# Mutating a nanobody against a CdiI immunity protein

The target is a CdiI immunity protein domain-containing protein from Alphaproteobacteria.

Target sequence: MPVPDEFVTFTAFFHQDFDLLFADGEGLIEDAIGHTPIEQRKIIKDYLDDLLSGKYTEAELRLIWKSTRAEISPFRGNDGSCADFLRLIRSFFA

Starting nanobody (the binder), numbered sequentially along the chain: QVQLVESGGGLVQTGGSLRLSCAASGRTIGVIAYGWFRQAPGKEREFVSSISRFSGTTFYANSVKGRFTISRDNAKNTVYLQMNSLKAEDTAVYYCAAKVSFFLRSSDEEAYKYWGQGTQVTVSS

This is the structural model for those sequences.
Amino acid sequence: MPVPDEFVTFTAFFHQDFDLLFADGEGLIEDAIGHTPIEQRKIIKDYLDDLLSGKYTEAELRLIWKSTRAEISPFRGNDGSCADFLRLIRSFFA
Amino acid sequence: QVQLVESGGGLVQTGGSLRLSCAASGRTIGVIAYGWFRQAPGKEREFVSSISRFSGTTFYANSVKGRFTISRDNAKNTVYLQMNSLKAEDTAVYYCAAKVSFFLRSSDEEAYKYWGQGTQVTVSS
């Protein structure tokens, strides 16, 4: 599935601000969703469900994330995974 | 926002076993992992173990590998630390903590925003 423009725009909220290293990441995700028009939220949610469907490897998910407008990669090193980060984001959608 | 309550600490003989519990409540939506830390008298608090909320991936300090097992029960929102083959050096206050930082390692104390009150584990010979 190609990356929807709505998802690309949504990922722009994930800046290279070091405040994310010390701040509550849930606030950023809530802010990103709150600035997203309600109709676009369903598109983003459905895309996240597709990404998390089990048809993508961790490496493929990382490439997809890197192709967006996000400036952060919270899965650098071996301590976290892109899949887990996407699951966290998905958990904030209704 | 997140409340963590440890239980299961106590006095145990060398070679014995103990199971610690950590009940999580409140607004846990932003939590990405749970961890156990410990602080012995006169020492800095140190990482013991962690478990990812979603994947269940675990990490252990070298000093506890093979002896301690972290697990979780998602239905009860509870994290466990099974401690086997206990040694005197395991004597400490054990803290449960909730990780919210995306970028810091599970072993980094700074990654954890919410902390329990601690439970005392004393290993005697």
């Amino acid at each position: 599935m190609p990356v929807p423009d709505e998802f690309v725009t949504f990922t722009a909220f994930f800046h290279q601000d070091f405040d994310l290293l010390f701040a509550d990441g849930e606030g950023l995700i809530e802010d990103a969703i709150g600035h997203t028009p309600i109709e676009q939220r369903k598109i983003i949610k459905d895309y996240l469900d597709d990404l998390l469907s089990g048809k993508y490897t961790e490496a493929e998910l990382r490439l997809i994330w890197k192709s967006t407008r996000a400036e952060i990669s919270p899965f650098r090193g071996n301590d976290g995974s892109c899949a887990d980060f996407l699951r966290l984001i998905r958990s904030f959608f209704a | 926002q997140v409340q963590l309550v440890e239980s299961g600490g106590g006095l145990v003989q060398t070679g014995g076993s103990l199971r610690l519990s950590c009940a999580a409540s409140g607004r846990t939506i932003g939590v990405i992992a749970y961890g156990w830390f410990r602080q012995a008298p006169g020492k800095e608090r140190e990482f013991v173990s962690s478990i990812s909320r979603f994947s269940g991936t675990t990490f252990y300090a070298n000093s506890v590998k093979g002896r301690f097992t972290i697990s979780r029960d998602n239905a009860k929102n509870t994290v466990y630390l099974q401690m086997n083959s206990l040694k005197a050096e395991d004597t400490a206050v054990y803290y449960c903590a909730a990780k919210v930082s995306f970028f810091l390692r599970s072993s980094d104390e700074e990654a954890y925003k919410y902390w329990g009150q601690g439970t005392q584990v004393t290993v005697s010979s």

Every structure and outcome here is a computational prediction, and none has been tested at the bench.

## Design 1

On the matter of S101A + F103D + L104F + Y114S, predicted binding suffers badly against the starting nanobody, our first reference. The variant has no reliable pose, so we reason from the old contacts. Binder Phe103, in CDR3, rests against target Leu21, Ile72 and Pro74, while the other mutated residues touch little or nothing. Putting a charged aspartate on that nonpolar patch is the likeliest problem, though this design cannot isolate it.

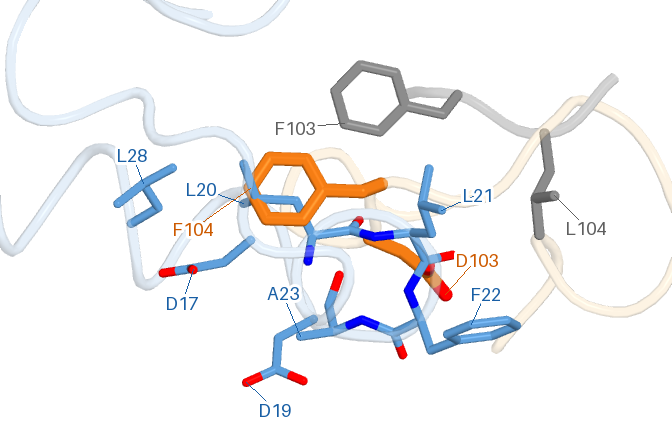
F103D and L104F overlaid on the reference pose near target Leu21, Phe22 and Ala23, with old side chains gray, new ones orange and target residues blue. In every panel, a dashed line is a polar contact in that particular model; a bond that most other predictions lack is treated as absent in the text.

## Design 2

It would seem that V31L leaves predicted affinity lower. This CDR1 position only grazes target Leu88, whether it holds valine or leucine, so the contacts do not explain the loss. We keep valine.

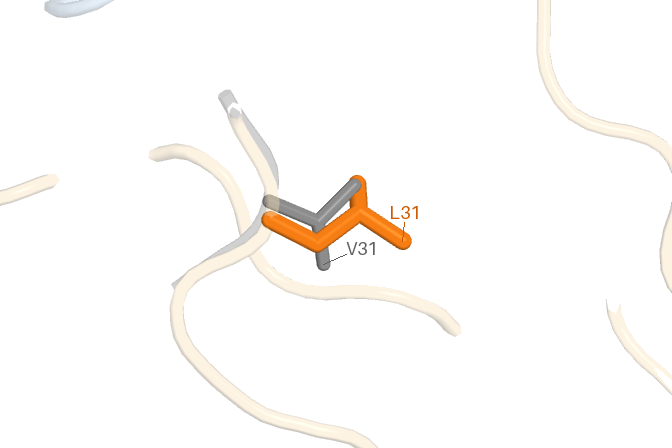
V31L, with no target residue close enough to be drawn.

## Design 3

Grafting I29L + V100Y + R105G onto the reference greatly loosens its predicted grip, and no dependable pose emerges. In the reference, binder Ile29 lies against target Phe92, Val100 brushes target Gly25, and Arg105 leans on target Asp79. Tyrosine may be too bulky at 100, and glycine both removes a side chain and makes CDR3 more flexible. Any of the mutations could be responsible.

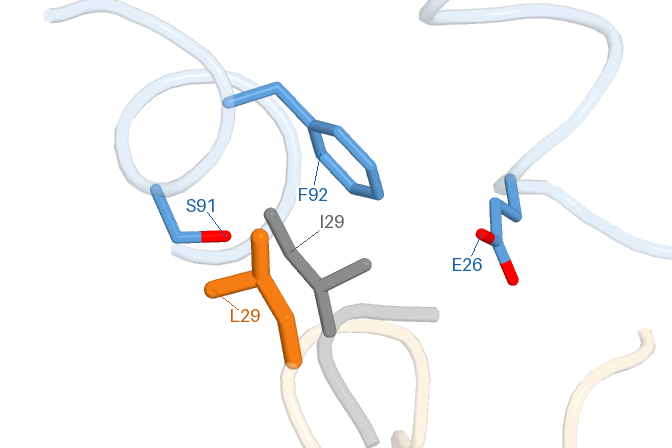
I29L beside target Glu26, Ser91 and Phe92.

## Design 4

Next comes V31T + S101R + F103W + L104Y, which is predicted to enhance binding greatly. Binder Ser101 had no lasting contact, whereas Arg101 hydrogen-bonds to the backbone of target Ala23 and lies along Asp24. Binder Trp103 trades the old phenylalanine's partners for target Phe18, Ala23, Asp24 and Gly25, and makes a backbone hydrogen bond to target Arg76. Binder residues 31 and 104 remain peripheral.

The neighbors adjust too. Binder Val100 gains a backbone-to-backbone hydrogen bond with target Gly25, and binder Phe102 picks up target Phe14 and Leu28 while letting go of Leu88. CDR3 appears better seated, although no single mutation can claim the credit. This design becomes the reference.

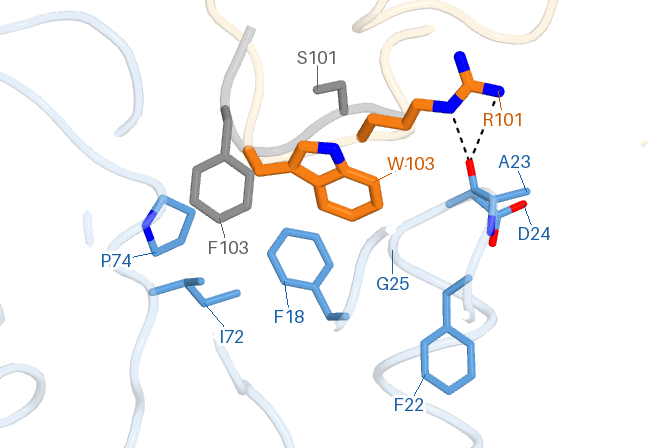
F103W and S101R among target Phe18, Ala23, Asp24 and Gly25.

## Design 5

Binding after I29E + F102N + Y114N is predicted to be much reduced, and the nanobody adopts a different pose. Binder Phe102 had filled a hydrophobic pocket lined by target Phe14, Leu28, Ile72, Pro74 and Phe85. Asn102 instead hydrogen-bonds to the backbone of target Ala23 and Gly25. Binder Glu29 loses the contact with target Phe92, and Asn114 loses a faint one with target Asp24. The new hydrogen bonds probably cannot repay the lost burial of nonpolar surface.

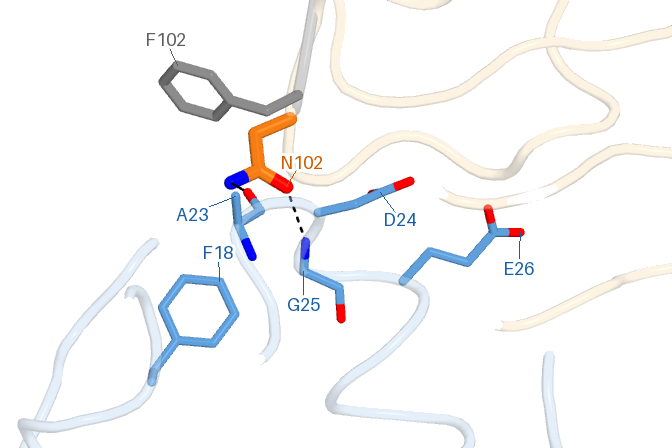
F102N near target Ala23, Asp24 and Gly25, with the old binder overlaid on the new pose.

## Design 6

The computed consequence of S55V is severely weakened binding, with no trustworthy pose. Binder Ser55, in CDR2, hydrogen-bonds to target Asp84 through both backbone and side chain. Valine has no hydroxyl, and perhaps nothing in this background makes up for it. A single mutation tells us what matters in its own context, which need not hold once other residues change.

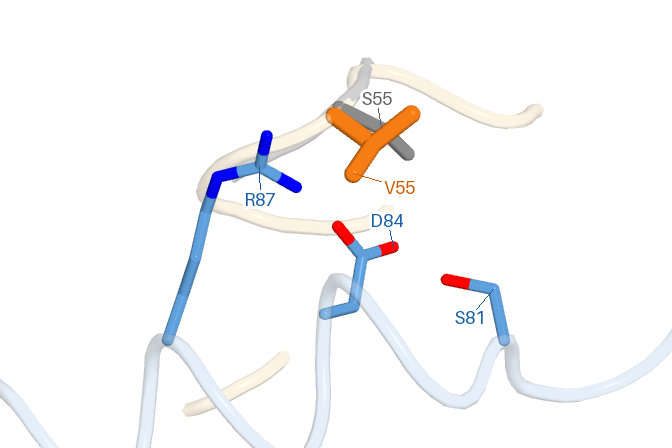
S55V overlaid on the reference pose beside target Ser81, Asp84 and Arg87.

## Design 7

With R27H + F54E + S55N, predicted binding suffers heavily, and the model cannot place the nanobody with confidence. Binder Arg27 had formed salt bridges with target Glu26 and Glu30, which the shorter, mostly neutral histidine is unlikely to keep. Binder Phe54 had covered target Arg87 and Leu88. Glutamate might pair with that arginine, but it suits leucine poorly and brings negative charge near target Asp84, the partner of the mutated Ser55.

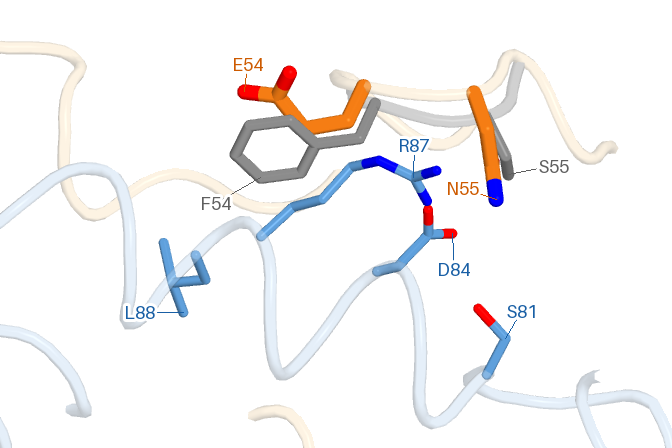
F54E and S55N overlaid on the reference pose near target Asp84, Arg87 and Leu88.

## Design 8

It would seem that S52R + F102L + Y114L leaves computed affinity far lower, with no settled pose. Binder Ser52 had hydrogen-bonded to target Asp84. Arginine has the complementary charge but may be too long for a site that serine fits. Leu102, meanwhile, stays hydrophobic but offers the target's pocket less surface than a phenyl ring.

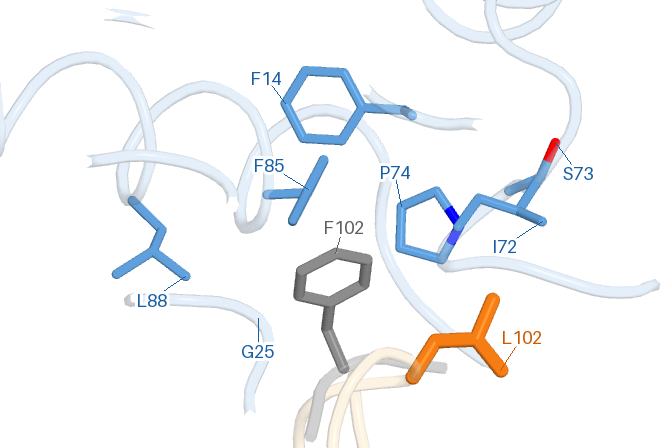
F102L among target Phe14, Ile72, Pro74 and Phe85.

## Design 9

Grafting F59M onto the reference improves its predicted grip. Binder Phe59, in CDR2, lay against target Asn78 and Asp79, while methionine touches only Asp79. Binder Phe102 also loses target Ile72, so the contacts do not account for the gain. A flexible side chain may simply fit this polar loop more comfortably than a rigid ring. Met59 is carried forward in the new reference.

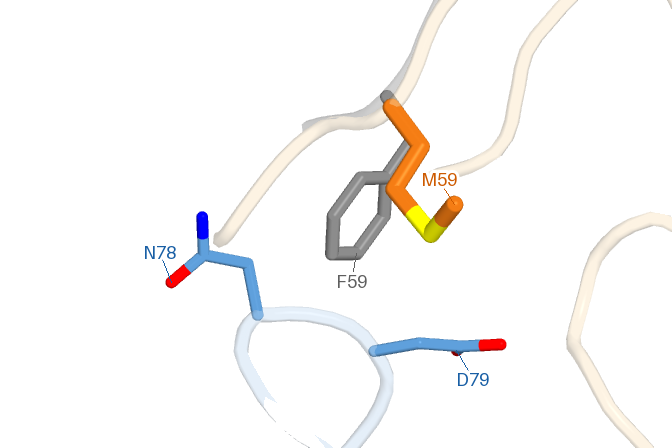
F59M beside target Asn78 and Asp79.

## Design 10

For G30P + S52E + F54Y + V100I, the prediction is sharply reduced binding. Binder Glu52 replaces a hydrogen bond to target Asp84 with a negative charge close to both Asp79 and Asp84, a likely source of repulsion. Binder Ile100 still touches target Asp24 but lacks valine's backbone bond to Gly25.

There are additions as well: binder Pro30 meets target Glu26, and binder Tyr54 gains a backbone hydrogen bond to target Asp84. A combined result cannot tell us that every mutation in it is harmful.

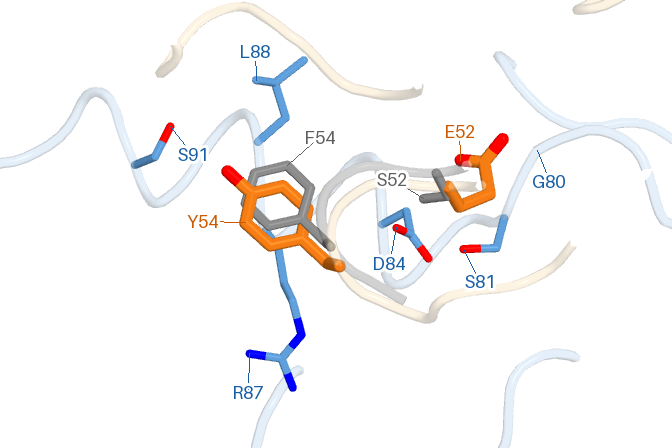
F54Y and S52E near target Gly80, Asp84, Arg87 and Leu88.

## Design 11

Binding after T31S + S52Q + T57V + S106A is expected to be much reduced. Binder Gln52 only skims target Gly80 and Asp84, without serine's hydrogen bond. Binder Ala106 keeps its backbone bond to target Asp79 but cannot make the side-chain one. Positions 31 and 57 stay marginal, and binder Arg105 shifts from target Arg76 to Asp79. The simplest reading is that the hydroxyls facing the target's aspartates are missed.

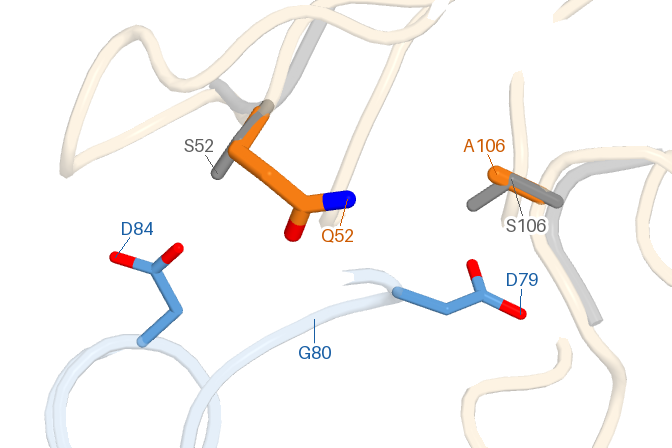
S106A and S52Q beside target Asp79, Gly80 and Asp84.

## Design 12

The predicted consequence of S52V + S55K + F102L is greatly weakened binding, without a credible pose. The binder gives up both serine hydroxyls that engaged target Asp84, along with its ring in the hydrophobic pocket. Lysine's favorable charge evidently does not rescue the combination. Leu102 has again come with a mutation at 52, so their effects remain entangled.

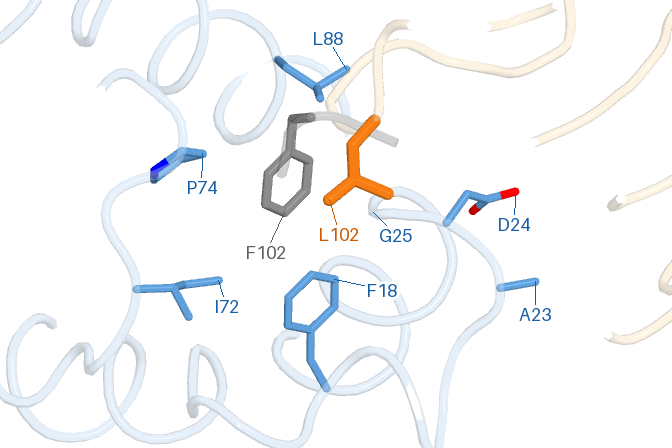
F102L near target Gly25, Ile72, Pro74 and Leu88.

## Design 13

On the matter of T31V + F54Y + S55V, predicted binding improves. Binder Tyr54 keeps its contacts with target Asp84, Arg87 and Leu88 and adds a backbone hydrogen bond to Asp84. Binder Val55 retains its own backbone bond to Asp84 and nestles against target Ala83 and Asp84. The restored Val31 still just grazes target Leu88. Elsewhere, binder Ile32 gains target Asp84 and Phe85, Phe102 regains target Ile72, and Trp103 loses target Phe18 and Ala23.

Recall that S55V alone was very damaging in design 6. Tyr54's extra bond may compensate for the missing hydroxyl, but positions 31 and 59 also differ, so we cannot be sure. This design becomes the reference.

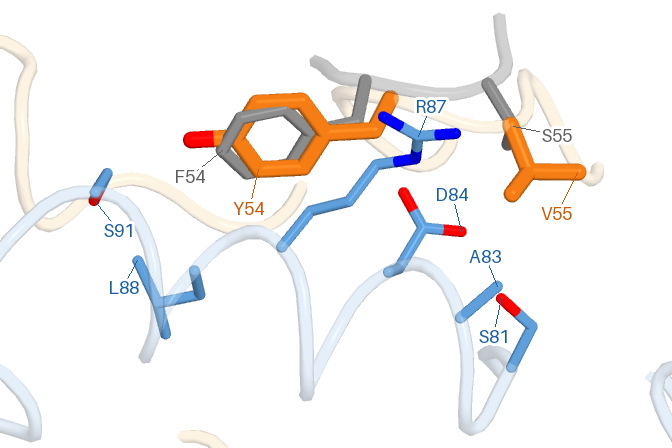
F54Y and S55V against target Ala83, Asp84, Arg87 and Leu88.

## Design 14

It would seem that V31R + V100L + F102H leaves predicted affinity far lower, and the pose becomes uncertain. Histidine keeps a ring at binder position 102, but a smaller, more polar one, probably ill suited to the target's hydrophobic pocket. Leu100 could disturb the backbone bond to target Gly25, and Arg31 puts a long, charged side chain near target Leu88.

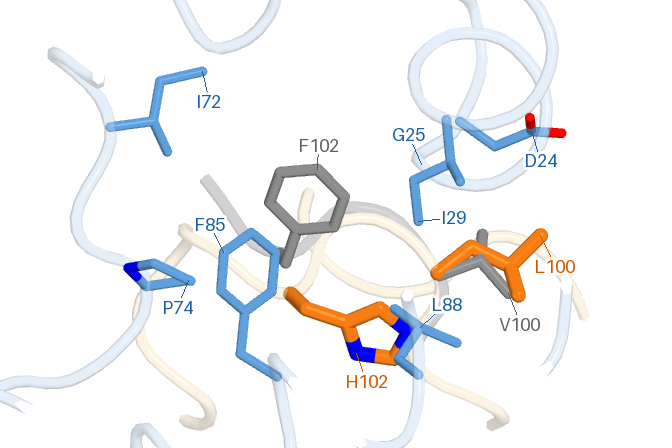
F102H and V100L overlaid on the reference pose near target Asp24, Gly25, Pro74 and Phe85.

## Design 15

Grafting R27S + R53K + G56R + R101D onto the reference drastically loosens its modelled grip, leaving no convincing pose. Binder Ser27 cannot form arginine's salt bridges to target Glu26 and Glu30. Binder Asp101 replaces the donor to the backbone of target Ala23 with a negative charge near Asp24. Both changes plausibly clash with this acidic surface. Binder positions 53 and 56 had only brushed target Asp84, so their part is harder to judge.

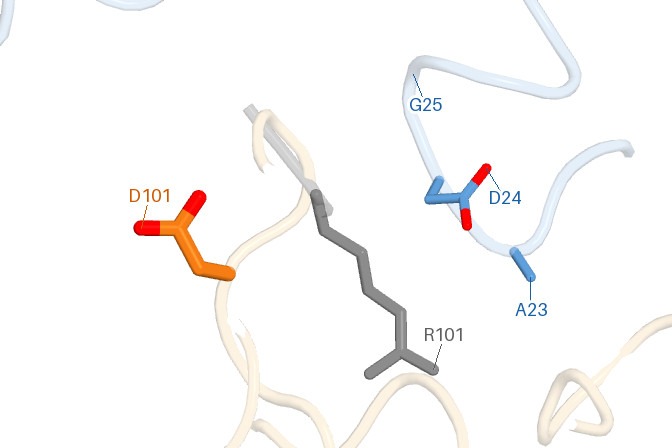
R101D beside target Ala23, Asp24 and Gly25.

## Design 16

For S52K + Y54R + T58P + F102I, the prediction is greatly reduced binding, with no well-defined pose. The binder loses Ser52's hydroxyl at target Asp84 and Phe102's ring in the pocket. Arg54 replaces a ring lying on target Arg87 with a like charge, and Pro58, at a position that scarcely reached target Asn78, may distort CDR2. There are too many suspects to choose one.

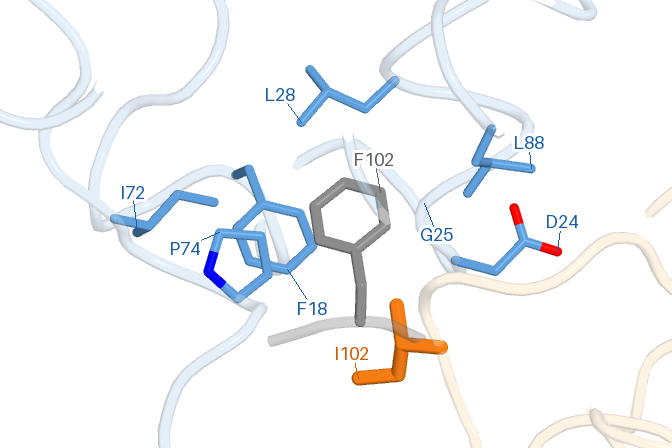
F102I near target Gly25, Leu28, Ile72 and Pro74.

## Design 17

Binding after R27K + I29L + I32L + V55Q is predicted to be much reduced. Binder Lys27 keeps the positive charge yet makes no stable contact with target Glu26 or Glu30, suggesting that arginine's reach and geometry matter. Binder Leu29 preserves the contacts with target Ser91 and Phe92, but Leu32 loses target Phe85, and binder Phe102 loses target Leu88. Binder Gln55 adds a hydrogen bond to target Arg87, and binder Trp103 regains target Phe18 and Ala23, apparently without offsetting the losses.

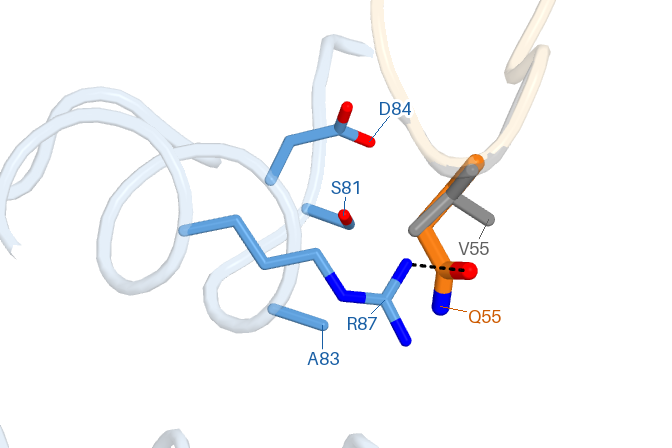
V55Q beside target Ala83, Asp84 and Arg87.

## What this target wants from a binder

Design 13 is the best overall, with a confidently modelled interface and much stronger predicted binding than the start. It carries F54Y + S55V + F59M + S101R + F103W + L104Y.

Final sequence: QVQLVESGGGLVQTGGSLRLSCAASGRTIGVIAYGWFRQAPGKEREFVSSISRYVGTTMYANSVKGRFTISRDNAKNTVYLQMNSLKAEDTAVYYCAAKVRFWYRSSDEEAYKYWGQGTQVTVSS

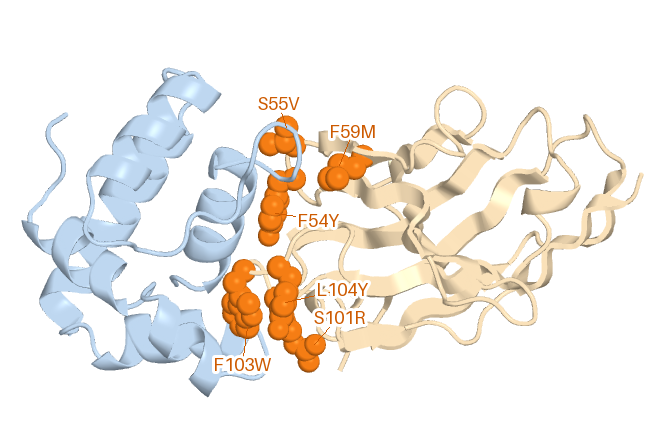
The whole final complex, with the target pale blue, the binder pale orange and side chains that differ from the start as orange spheres.

In CDR3, the predictions favor phenylalanine at binder position 102, filling the pocket formed by target Phe14, Leu28, Ile29, Ile72, Pro74, Phe85 and Leu88. Every design that replaced it fared far worse, though always with other mutations present. Around it, they favor binder Val100 and Arg101 bonding to the backbone of target Gly25 and Ala23, and a large aromatic, Trp103, against target Asp19, Asp24 and Gly25.

The target's acidic residues appear to want well-placed partners from the binder: Arg27 for Glu26 and Glu30, the small hydroxyl of Ser52 for Asp84, and that of Ser106 for Asp79. Binder Lys113 pairs with target Asp24, although no design tests it.

Along the target helix carrying Asp84 and Leu88, the predictions favor binder Ile29 and Ile32, together with Tyr54 and Val55, which are best copied as a set with their background. Methionine is preferred to phenylalanine at binder position 59, and valine to leucine at 31.

They argue against adding negative charge near the target's aspartates, putting polar or smaller residues in the pocket, and replacing binder Ser52. Even conservative swaps deserve caution, and a mutation's predicted effect in one background may not carry over to another.